Researcher: The target is the ethyl tert-butyl ether degradation protein EthD, from Pseudomonadota: MEKIATGATHDDPTVTFYVIYTGGPDARFDRNWYVDHHLPLVMKSWSKYGLESVAALFRSGEQNGTQVICECNFRDMAAVHAAFDSPEAAAVMADVIHFTELMPQRLRVVPI

The starting antibody Fv, numbered sequentially along each chain, is: VH: QVQLVQSGAEVKKPGSSVKVSCKASGYTFDDYTINWVRQAPGQGLEWMGRVRPYSGSADYAEKFKKRVTITADKSTSTAYMELSSLRSEDTAVYYCARIELFDINSDYWGQGTLVTVSS VL: EIVLTQSPDFQSVTPKEKVTITCSANSAVHFVYWYQQKPDQSPKLWVHGLGFRPSGVPSRFSGSGSGTDFTLTINSLEAEDAATYYCHHYHGGILTFGGGTKVEIK

Modelled complex:
Amino acid sequence: MEKIATGATHDDPTVTFYVIYTGGPDARFDRNWYVDHHLPLVMKSWSKYGLESVAALFRSGEQNGTQVICECNFRDMAAVHAAFDSPEAAAVMADVIHFTELMPQRLRVVPI
Amino acid sequence: QVQLVQSGAEVKKPGSSVKVSCKASGYTFDDYTINWVRQAPGQGLEWMGRVRPYSGSADYAEKFKKRVTITADKSTSTAYMELSSLRSEDTAVYYCARIELFDINSDYWGQGTLVTVSS
Amino acid sequence: EIVLTQSPDFQSVTPKEKVTITCSANSAVHFVYWYQQKPDQSPKLWVHGLGFRPSGVPSRFSGSGSGTDFTLTINSLEAEDAATYYCHHYHGGILTFGGGTKVEIK
């Protein structure tokens, strides 16, 4: 798991999104670019709006389906909207072709 | 399964208002914005605005800013678009849509609501 | 304000031939999306201008371009591809659509 975080803490619950990349085990996914360039770009772009951490999880094994998951923790839902509506959002999306042809998909999770 | 189901077609007189509903199901309504897009007969797609159900905040296209109100009711998972001071050029199909920049496979549109403005 | 201008407005194309649709922005954008709309249906997100294609979209469709000029290409037109295509831009929470290009089978 590769993680980048702001070090911020809260009394209130954070909001977690998973960004999921689905495809075959041989689909191009440049792990070095993702960890060394993309995740830092995401943190740089959105930490000012309330993104607190990102962590990458890479699939073990050679099965079709979910290949990469990014756990994205935001301060609250207002932070999520500010980040996704930001001027920086298009540049974050445009960086995806540097590491994969898989389209990212996002999933909100809620703790029980 | 994510669904956006809109209210039925309406016929309105010039100068009146219309309020179109969009009921969402199959996902956590509060987490995603709802956009409104219209299409006049034989014309292209025109974005009107959006609402963020979590906060109730909305953004409007400049063209519609003075006449449109877009709201969300979290308790019923329903978004609304109200257009006032209707004119004949407001005759169009009105769509609600959940449009995602980062999830191209997660683009969901309502079935559309025809609003006809005629005297 | 970003304005997207599509060209041509209309094409009638022989089956199996190549279709090219252009979308020009009045100032630089990072990318555009392409929507497909068939008569009496809601629009469907179809192609990403950076070259991504959602699952289920045939490989004969491709998007390309950068800066202000973007292209949707259909390499070998099939009957089911007859539709109106819209380019679409998302920036700072603002959504913009091009005027559309209607593609028909000759």

Modeller: Every structure and outcome here is computed, not measured.

Researcher: Would you expect isoleucine in place of VH Phe102, with serine in place of VL Phe52, to loosen the hold on EthD?

Modeller: Yes, the predicted hold loosens greatly. In the parent, VH Phe102 in CDR-H3 packs against EthD's Trp46, Phe84, Ala89, Val92 and Met93, while VL Phe52 in CDR-L2 covers Met93, Val96, Ile97, Glu101 and Met103. The variant has no reliable pose, so its contacts are unknown. Losing both rings probably leaves this largely hydrophobic surface poorly covered.

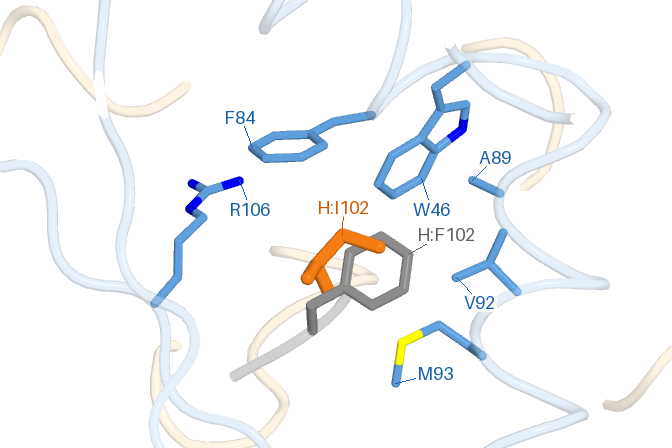
Isoleucine in place of VH Phe102 near EthD's Trp46, Phe84 and Met93, with the old side chain gray, the new one orange and target residues blue. These views use one predicted model apiece and draw its polar contacts as dashes; a bond that most other predictions lack is treated as absent in the text.

Researcher: Does arginine in place of VH Phe102, with tyrosine in place of VH Asp103, weaken the predicted interaction?

Modeller: Yes, severely, and no convincing complex emerges. Arginine would bring a charge into the ring's nonpolar surroundings, which is usually costly. Asp103 lies against EthD's Gln105 and hydrogen-bonds to the backbone of Arg106, an arrangement a bulky tyrosine may disrupt.

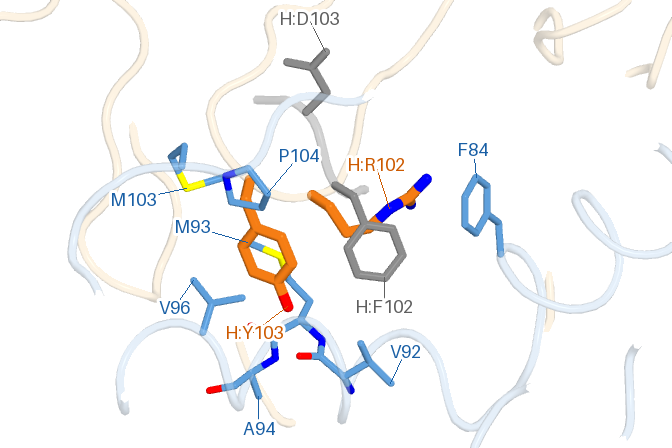
Arginine in place of VH Phe102 and tyrosine in place of VH Asp103, laid onto the parent's pose near EthD's Phe84, Met93 and Met103.

Researcher: If a variant had phenylalanine in place of VL Leu50 and asparagine in place of VL Gly92, would it beat the parent?

Modeller: Probably not; it is predicted to fall far short. Leu50 in CDR-L2 rests on EthD's helical Ala94 and Ile97, and Gly92 in CDR-L3 grazes Asp85 and Ser86. Crowding at either site is conceivable, but without a trustworthy pose the cause stays open.

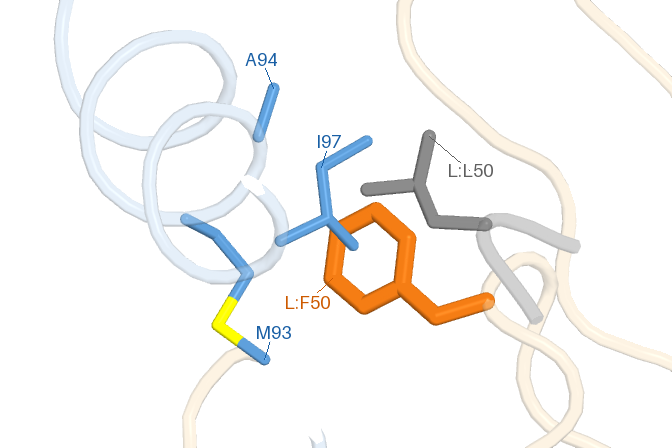
Phenylalanine in place of VL Leu50, beside EthD's Met93, Ala94 and Ile97.

Researcher: Is the effect of leucine in place of VH Tyr54, with valine in place of VH Leu101, positive, negative or null?

Modeller: Strongly negative for predicted affinity. Tyr54 in CDR-H2 leans on EthD's Met77, and Leu101 in CDR-H3 on Ala89. Both replacements are hydrophobic, yet the variant finds no dependable placement. Shape may matter here, since leucine lacks a flat ring and valine has less reach.

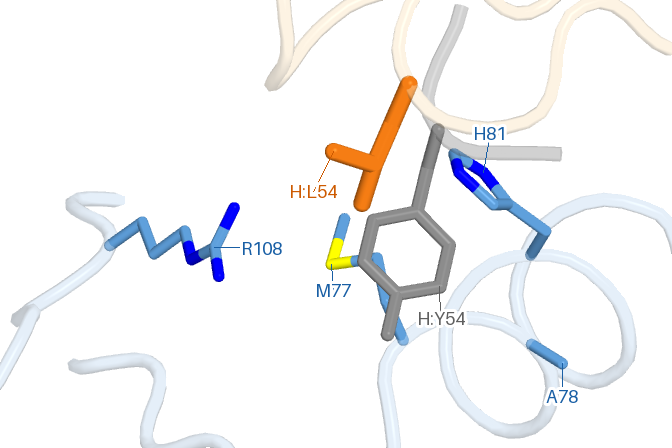
Leucine in place of VH Tyr54, near EthD's Met77, Ala78 and His81.

Researcher: Would tryptophan in place of VH Tyr32, glycine in place of VH Arg52 and valine in place of VH Ile104 likely compromise the hold?

Modeller: Yes, the modelled hold suffers badly, and the pose becomes uncertain. In the parent, Tyr32 meets EthD's Arg106, Ile104 meets Met103, and Arg52 lies on His81 while forming a salt bridge with Asp85. Glycine can supply neither that packing nor that charge, though the other substitutions may share the blame.

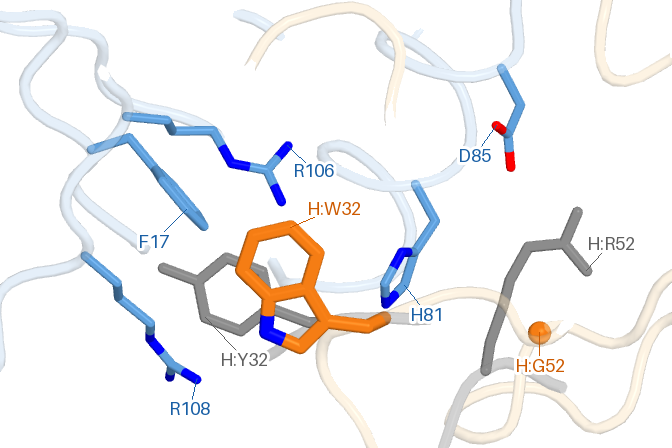
Tryptophan in place of VH Tyr32 and glycine in place of VH Arg52, with EthD's His81, Asp85 and Arg106.

Researcher: Hypothetically, would aspartate in place of VH Glu100, with tryptophan in place of VL Phe52, make binding worse or better?

Modeller: Better, by prediction, so this becomes the parent. The shorter Asp100 keeps the salt bridge to EthD's Arg106 and now packs against it too. Trp52 retains Met93, Val96 and Met103, gives up Ile97, reaches Leu102 and Pro104, and hydrogen-bonds to the backbone of Glu101. A broad ring with an NH donor seems suited to this loop, although the credit can't be divided. VH Asp31 also gains contact with Met77.

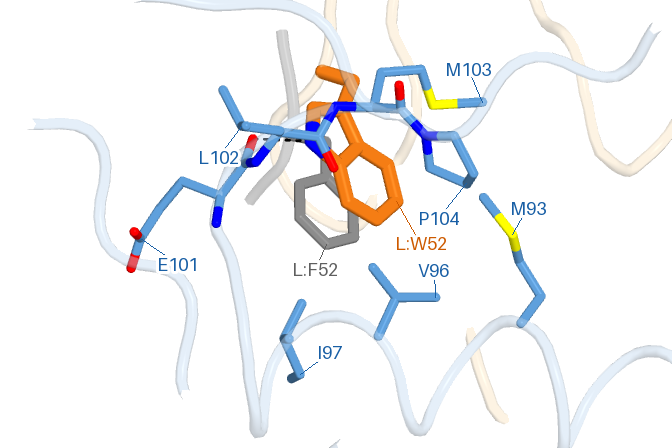
Tryptophan in place of VL Phe52, among EthD's Met93, Val96, Glu101, Met103 and Pro104.

Researcher: Would you expect histidine in place of VH Thr33, threonine in place of VH Leu101 and leucine in place of VH Ile104 to loosen the hold?

Modeller: Yes, the computed hold loosens. His33 adds packing on EthD's His81 and Asp85 and a hydrogen bond to His81, while Leu104 stays on Met103. But Thr101 leaves Ala89 and only brushes Phe84 and Met93. Nearby, VH Phe102 loses Trp46 and VH Arg52 loses His81. Disturbing established packing may cost more than the new contacts return.

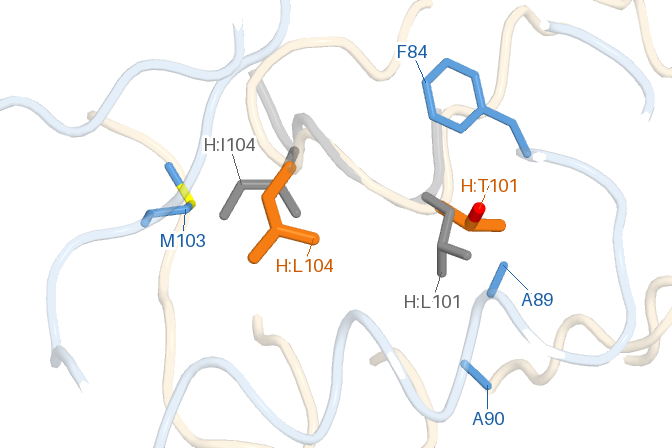
Threonine in place of VH Leu101 and leucine in place of VH Ile104, with EthD's Phe84, Ala89 and Met103.

Researcher: Does tyrosine in place of VH Arg52, with tyrosine in place of VL His30, weaken the interaction?

Modeller: No, the predicted interaction tightens, and both are carried forward. VH Tyr52 gives up the salt bridge but packs against EthD's His81 and Asp85. VL Tyr30 in CDR-L1 covers Ala90, Ala91 and Ala94, as histidine did. Alanines leave a flat helical face that might favor the larger ring, but neither substitution is tested alone.

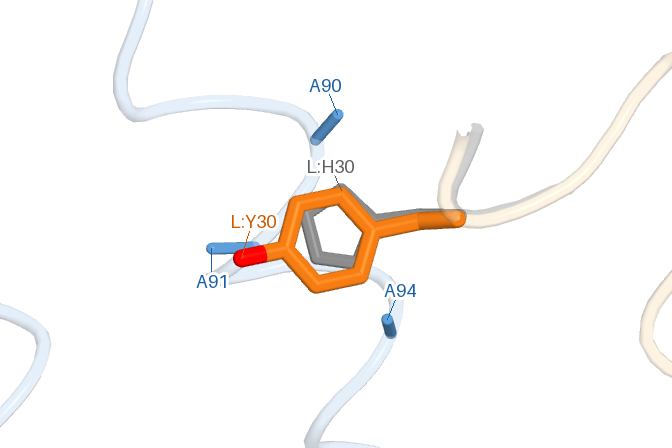
Tyrosine in place of VL His30, over EthD's Ala90, Ala91 and Ala94.

Researcher: Would a variant with phenylalanine in place of VH Tyr54, serine in place of VL Tyr90 and alanine in place of VL Gly92 beat the parent?

Modeller: Most likely, yes; it is predicted to bind better and takes over as parent. Phe54 stays on EthD's Met77, and Ala92 packs against Pro87, which glycine only skimmed. However, Ser90 abandons tyrosine's packing and hydrogen bonds with Asp85, and VH Asp100 loses its packing on Arg106. The added methyl may help, but the contacts don't fully explain the gain.

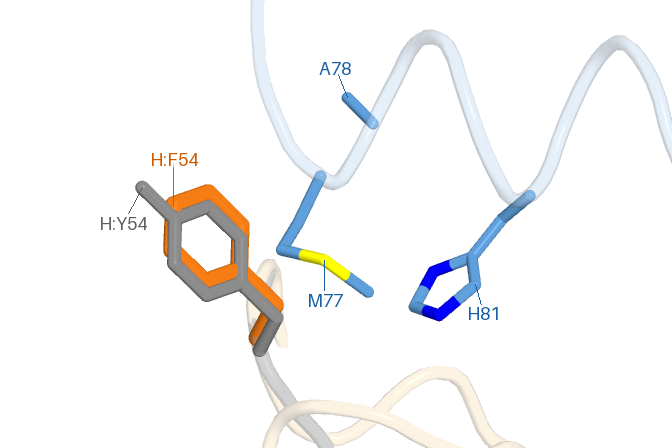
Phenylalanine in place of VH Tyr54, near EthD's Met77, Ala78 and His81.

Researcher: What about arginine in place of VH Tyr52, aspartate in place of VH Phe54 and aspartate in place of VL Tyr30: positive, negative or null?

Modeller: About null for predicted affinity, so the parent stays. Arg52 swaps a hydrogen bond to EthD's Asp85 for a salt bridge. Asp54 keeps Met77 and hydrogen-bonds to His81, while Asp30 still meets the same alanines. Either these rings are dispensable, or new polar contacts offset their loss.

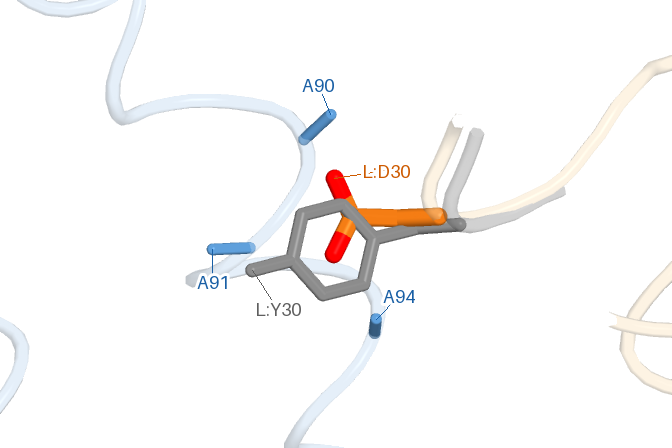
Aspartate in place of VL Tyr30, over EthD's Ala90, Ala91 and Ala94.

Researcher: Would phenylalanine in place of VL His48, with lysine in place of VL Gly93, likely compromise the hold?

Modeller: Yes, the predicted loss is large. His48, a framework residue, touches EthD's Met93, whereas Phe48 makes no lasting contact. Gly93 forms a backbone-to-backbone hydrogen bond with Asp85; Lys93 loses it and scarcely reaches that residue, despite the opposite charge. Glycine may permit a loop shape that lysine resists.

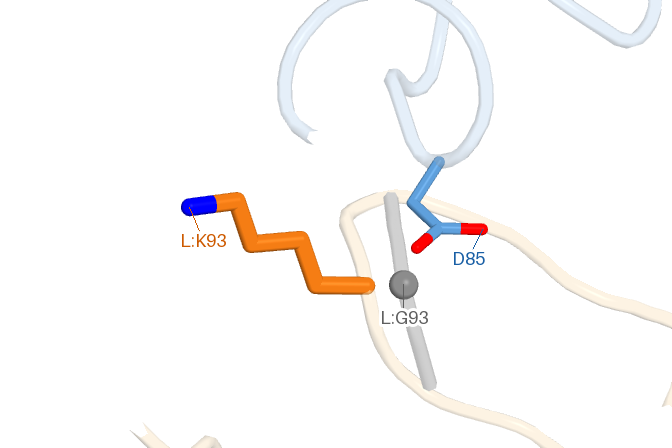
Lysine in place of VL Gly93, beside EthD's Asp85.

Researcher: Would serine in place of VH Thr33, with aspartate in place of VH Ser55, make binding worse or better?

Modeller: Better, in the prediction, and this is the new parent. Ser33 only grazes EthD's His81, as threonine did, and position 55 has no stable target contact before or after. The contacts don't account for the improvement.

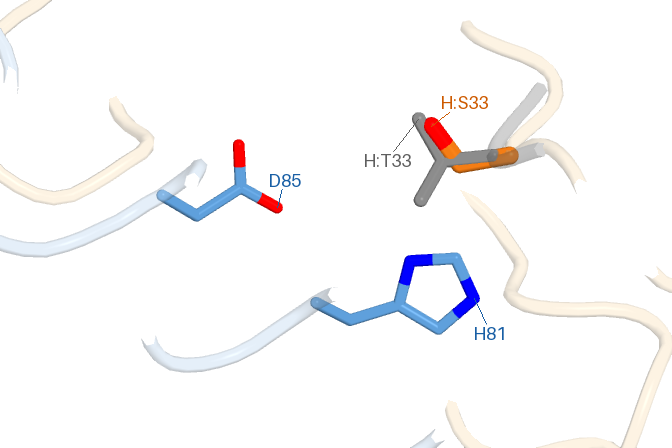
Serine in place of VH Thr33, near EthD's His81 and Asp85.

Researcher: Would you expect glutamate in place of VH Phe102, tyrosine in place of VL Phe31 and tyrosine in place of VL Ala92 to loosen the hold?

Modeller: Yes, the modelled hold loosens sharply. Glu102 keeps EthD's Met93 and meets Arg106, but loses Trp46, Phe84 and Ala89. Tyr31 preserves contact with Ala90, Met93 and Ala94, and Tyr92 with Pro87, although VL His48 slips off Met93 and VL His91 off Pro87. The likeliest culprit is the carboxylate, a poor match for a hydrophobic patch.

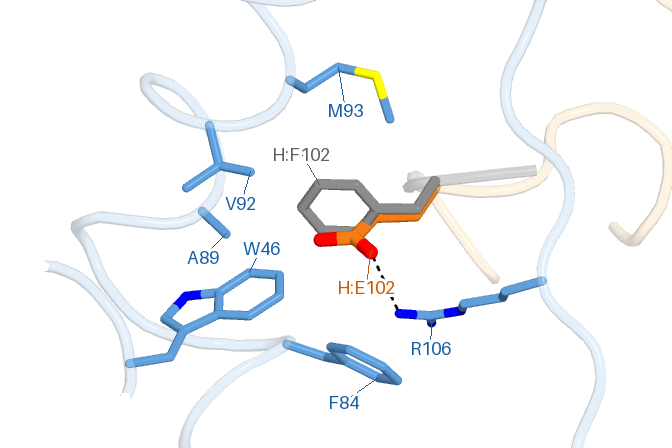
Glutamate in place of VH Phe102, with EthD's Trp46, Phe84, Met93 and Arg106.

Researcher: Does arginine in place of VH Asp100, with proline in place of VH Phe102, weaken the interaction?

Modeller: Yes, the predicted interaction is far weaker, with no credible pose. Arginine would put a like charge where aspartate pairs with EthD's Arg106. Proline removes the aromatic ring and constrains the CDR-H3 backbone. Either could be enough.

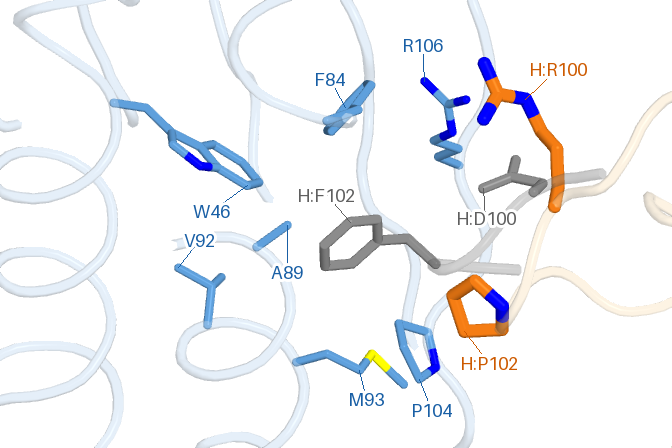
Proline in place of VH Phe102 and arginine in place of VH Asp100, laid onto the parent's pose near EthD's Trp46, Phe84 and Arg106.

Researcher: Would a variant with histidine in place of VH Phe102 and aspartate in place of VL Tyr30 beat the parent?

Modeller: Probably not; its predicted binding falls short. His102 keeps EthD's Trp46 and Phe84, touches Arg106 and hydrogen-bonds to the Phe84 backbone, but loses Ala89 and Met93. Asp30 loses Ala91, and VL His48 leaves Met93. Asp30 was tolerated in an earlier combination, so suspicion falls on the smaller, more polar ring at 102.

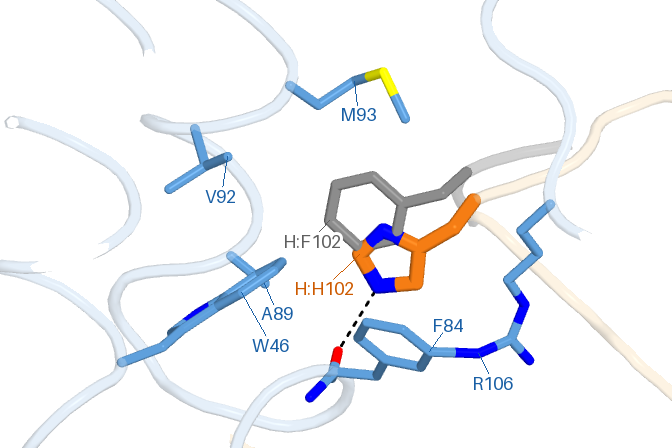
Histidine in place of VH Phe102, among EthD's Trp46, Phe84, Ala89 and Met93.

Researcher: Which design is best overall, and what does EthD want from a binder?

Modeller: The current parent, which has a confident modelled interface and is predicted to bind far better than the start. It carries VH Ser33, Tyr52, Phe54, Asp55 and Asp100, with VL Tyr30, Trp52, Ser90 and Ala92: VH: QVQLVQSGAEVKKPGSSVKVSCKASGYTFDDYSINWVRQAPGQGLEWMGRVYPFDGSADYAEKFKKRVTITADKSTSTAYMELSSLRSEDTAVYYCARIDLFDINSDYWGQGTLVTVSS VL: EIVLTQSPDFQSVTPKEKVTITCSANSAVYFVYWYQQKPDQSPKLWVHGLGWRPSGVPSRFSGSGSGTDFTLTINSLEAEDAATYYCHHSHAGILTFGGGTKVEIK

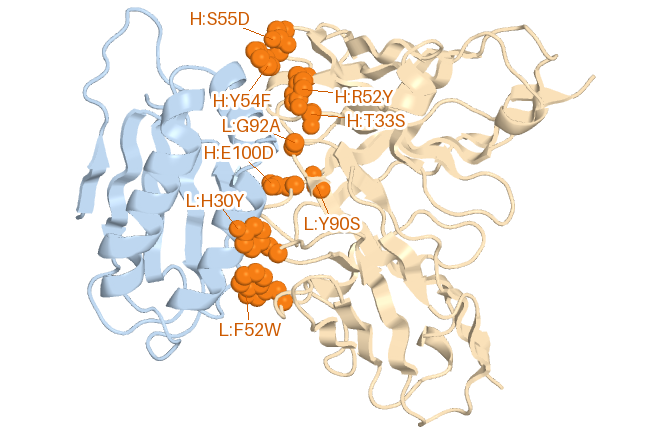
The final complex, with EthD pale blue, the binder pale orange and side chains that differ from the start as orange spheres.

The predictions favor aromatic cover around EthD's Met93: phenylalanine at VH 102 reaching Trp46 and Phe84, tryptophan at VL 52 along the Glu101 to Pro104 loop, and VL Phe31 on the helix. Around that core, they favor acidic residues at VH 31 and 100 for Arg108 and Arg106, VH Asp103 for the Arg106 backbone, and small residues at VL 92 and 93 for Pro87 and Asp85. VH 52, VH 54 and VL 30 do well with rings but accept charged residues in combination.

They disfavor replacing VH Phe102, facing Arg106 with a positive charge, shortening VH Leu101, and giving up VL His48 and Gly93 together. Since every variant combines substitutions, each single-position preference remains an inference.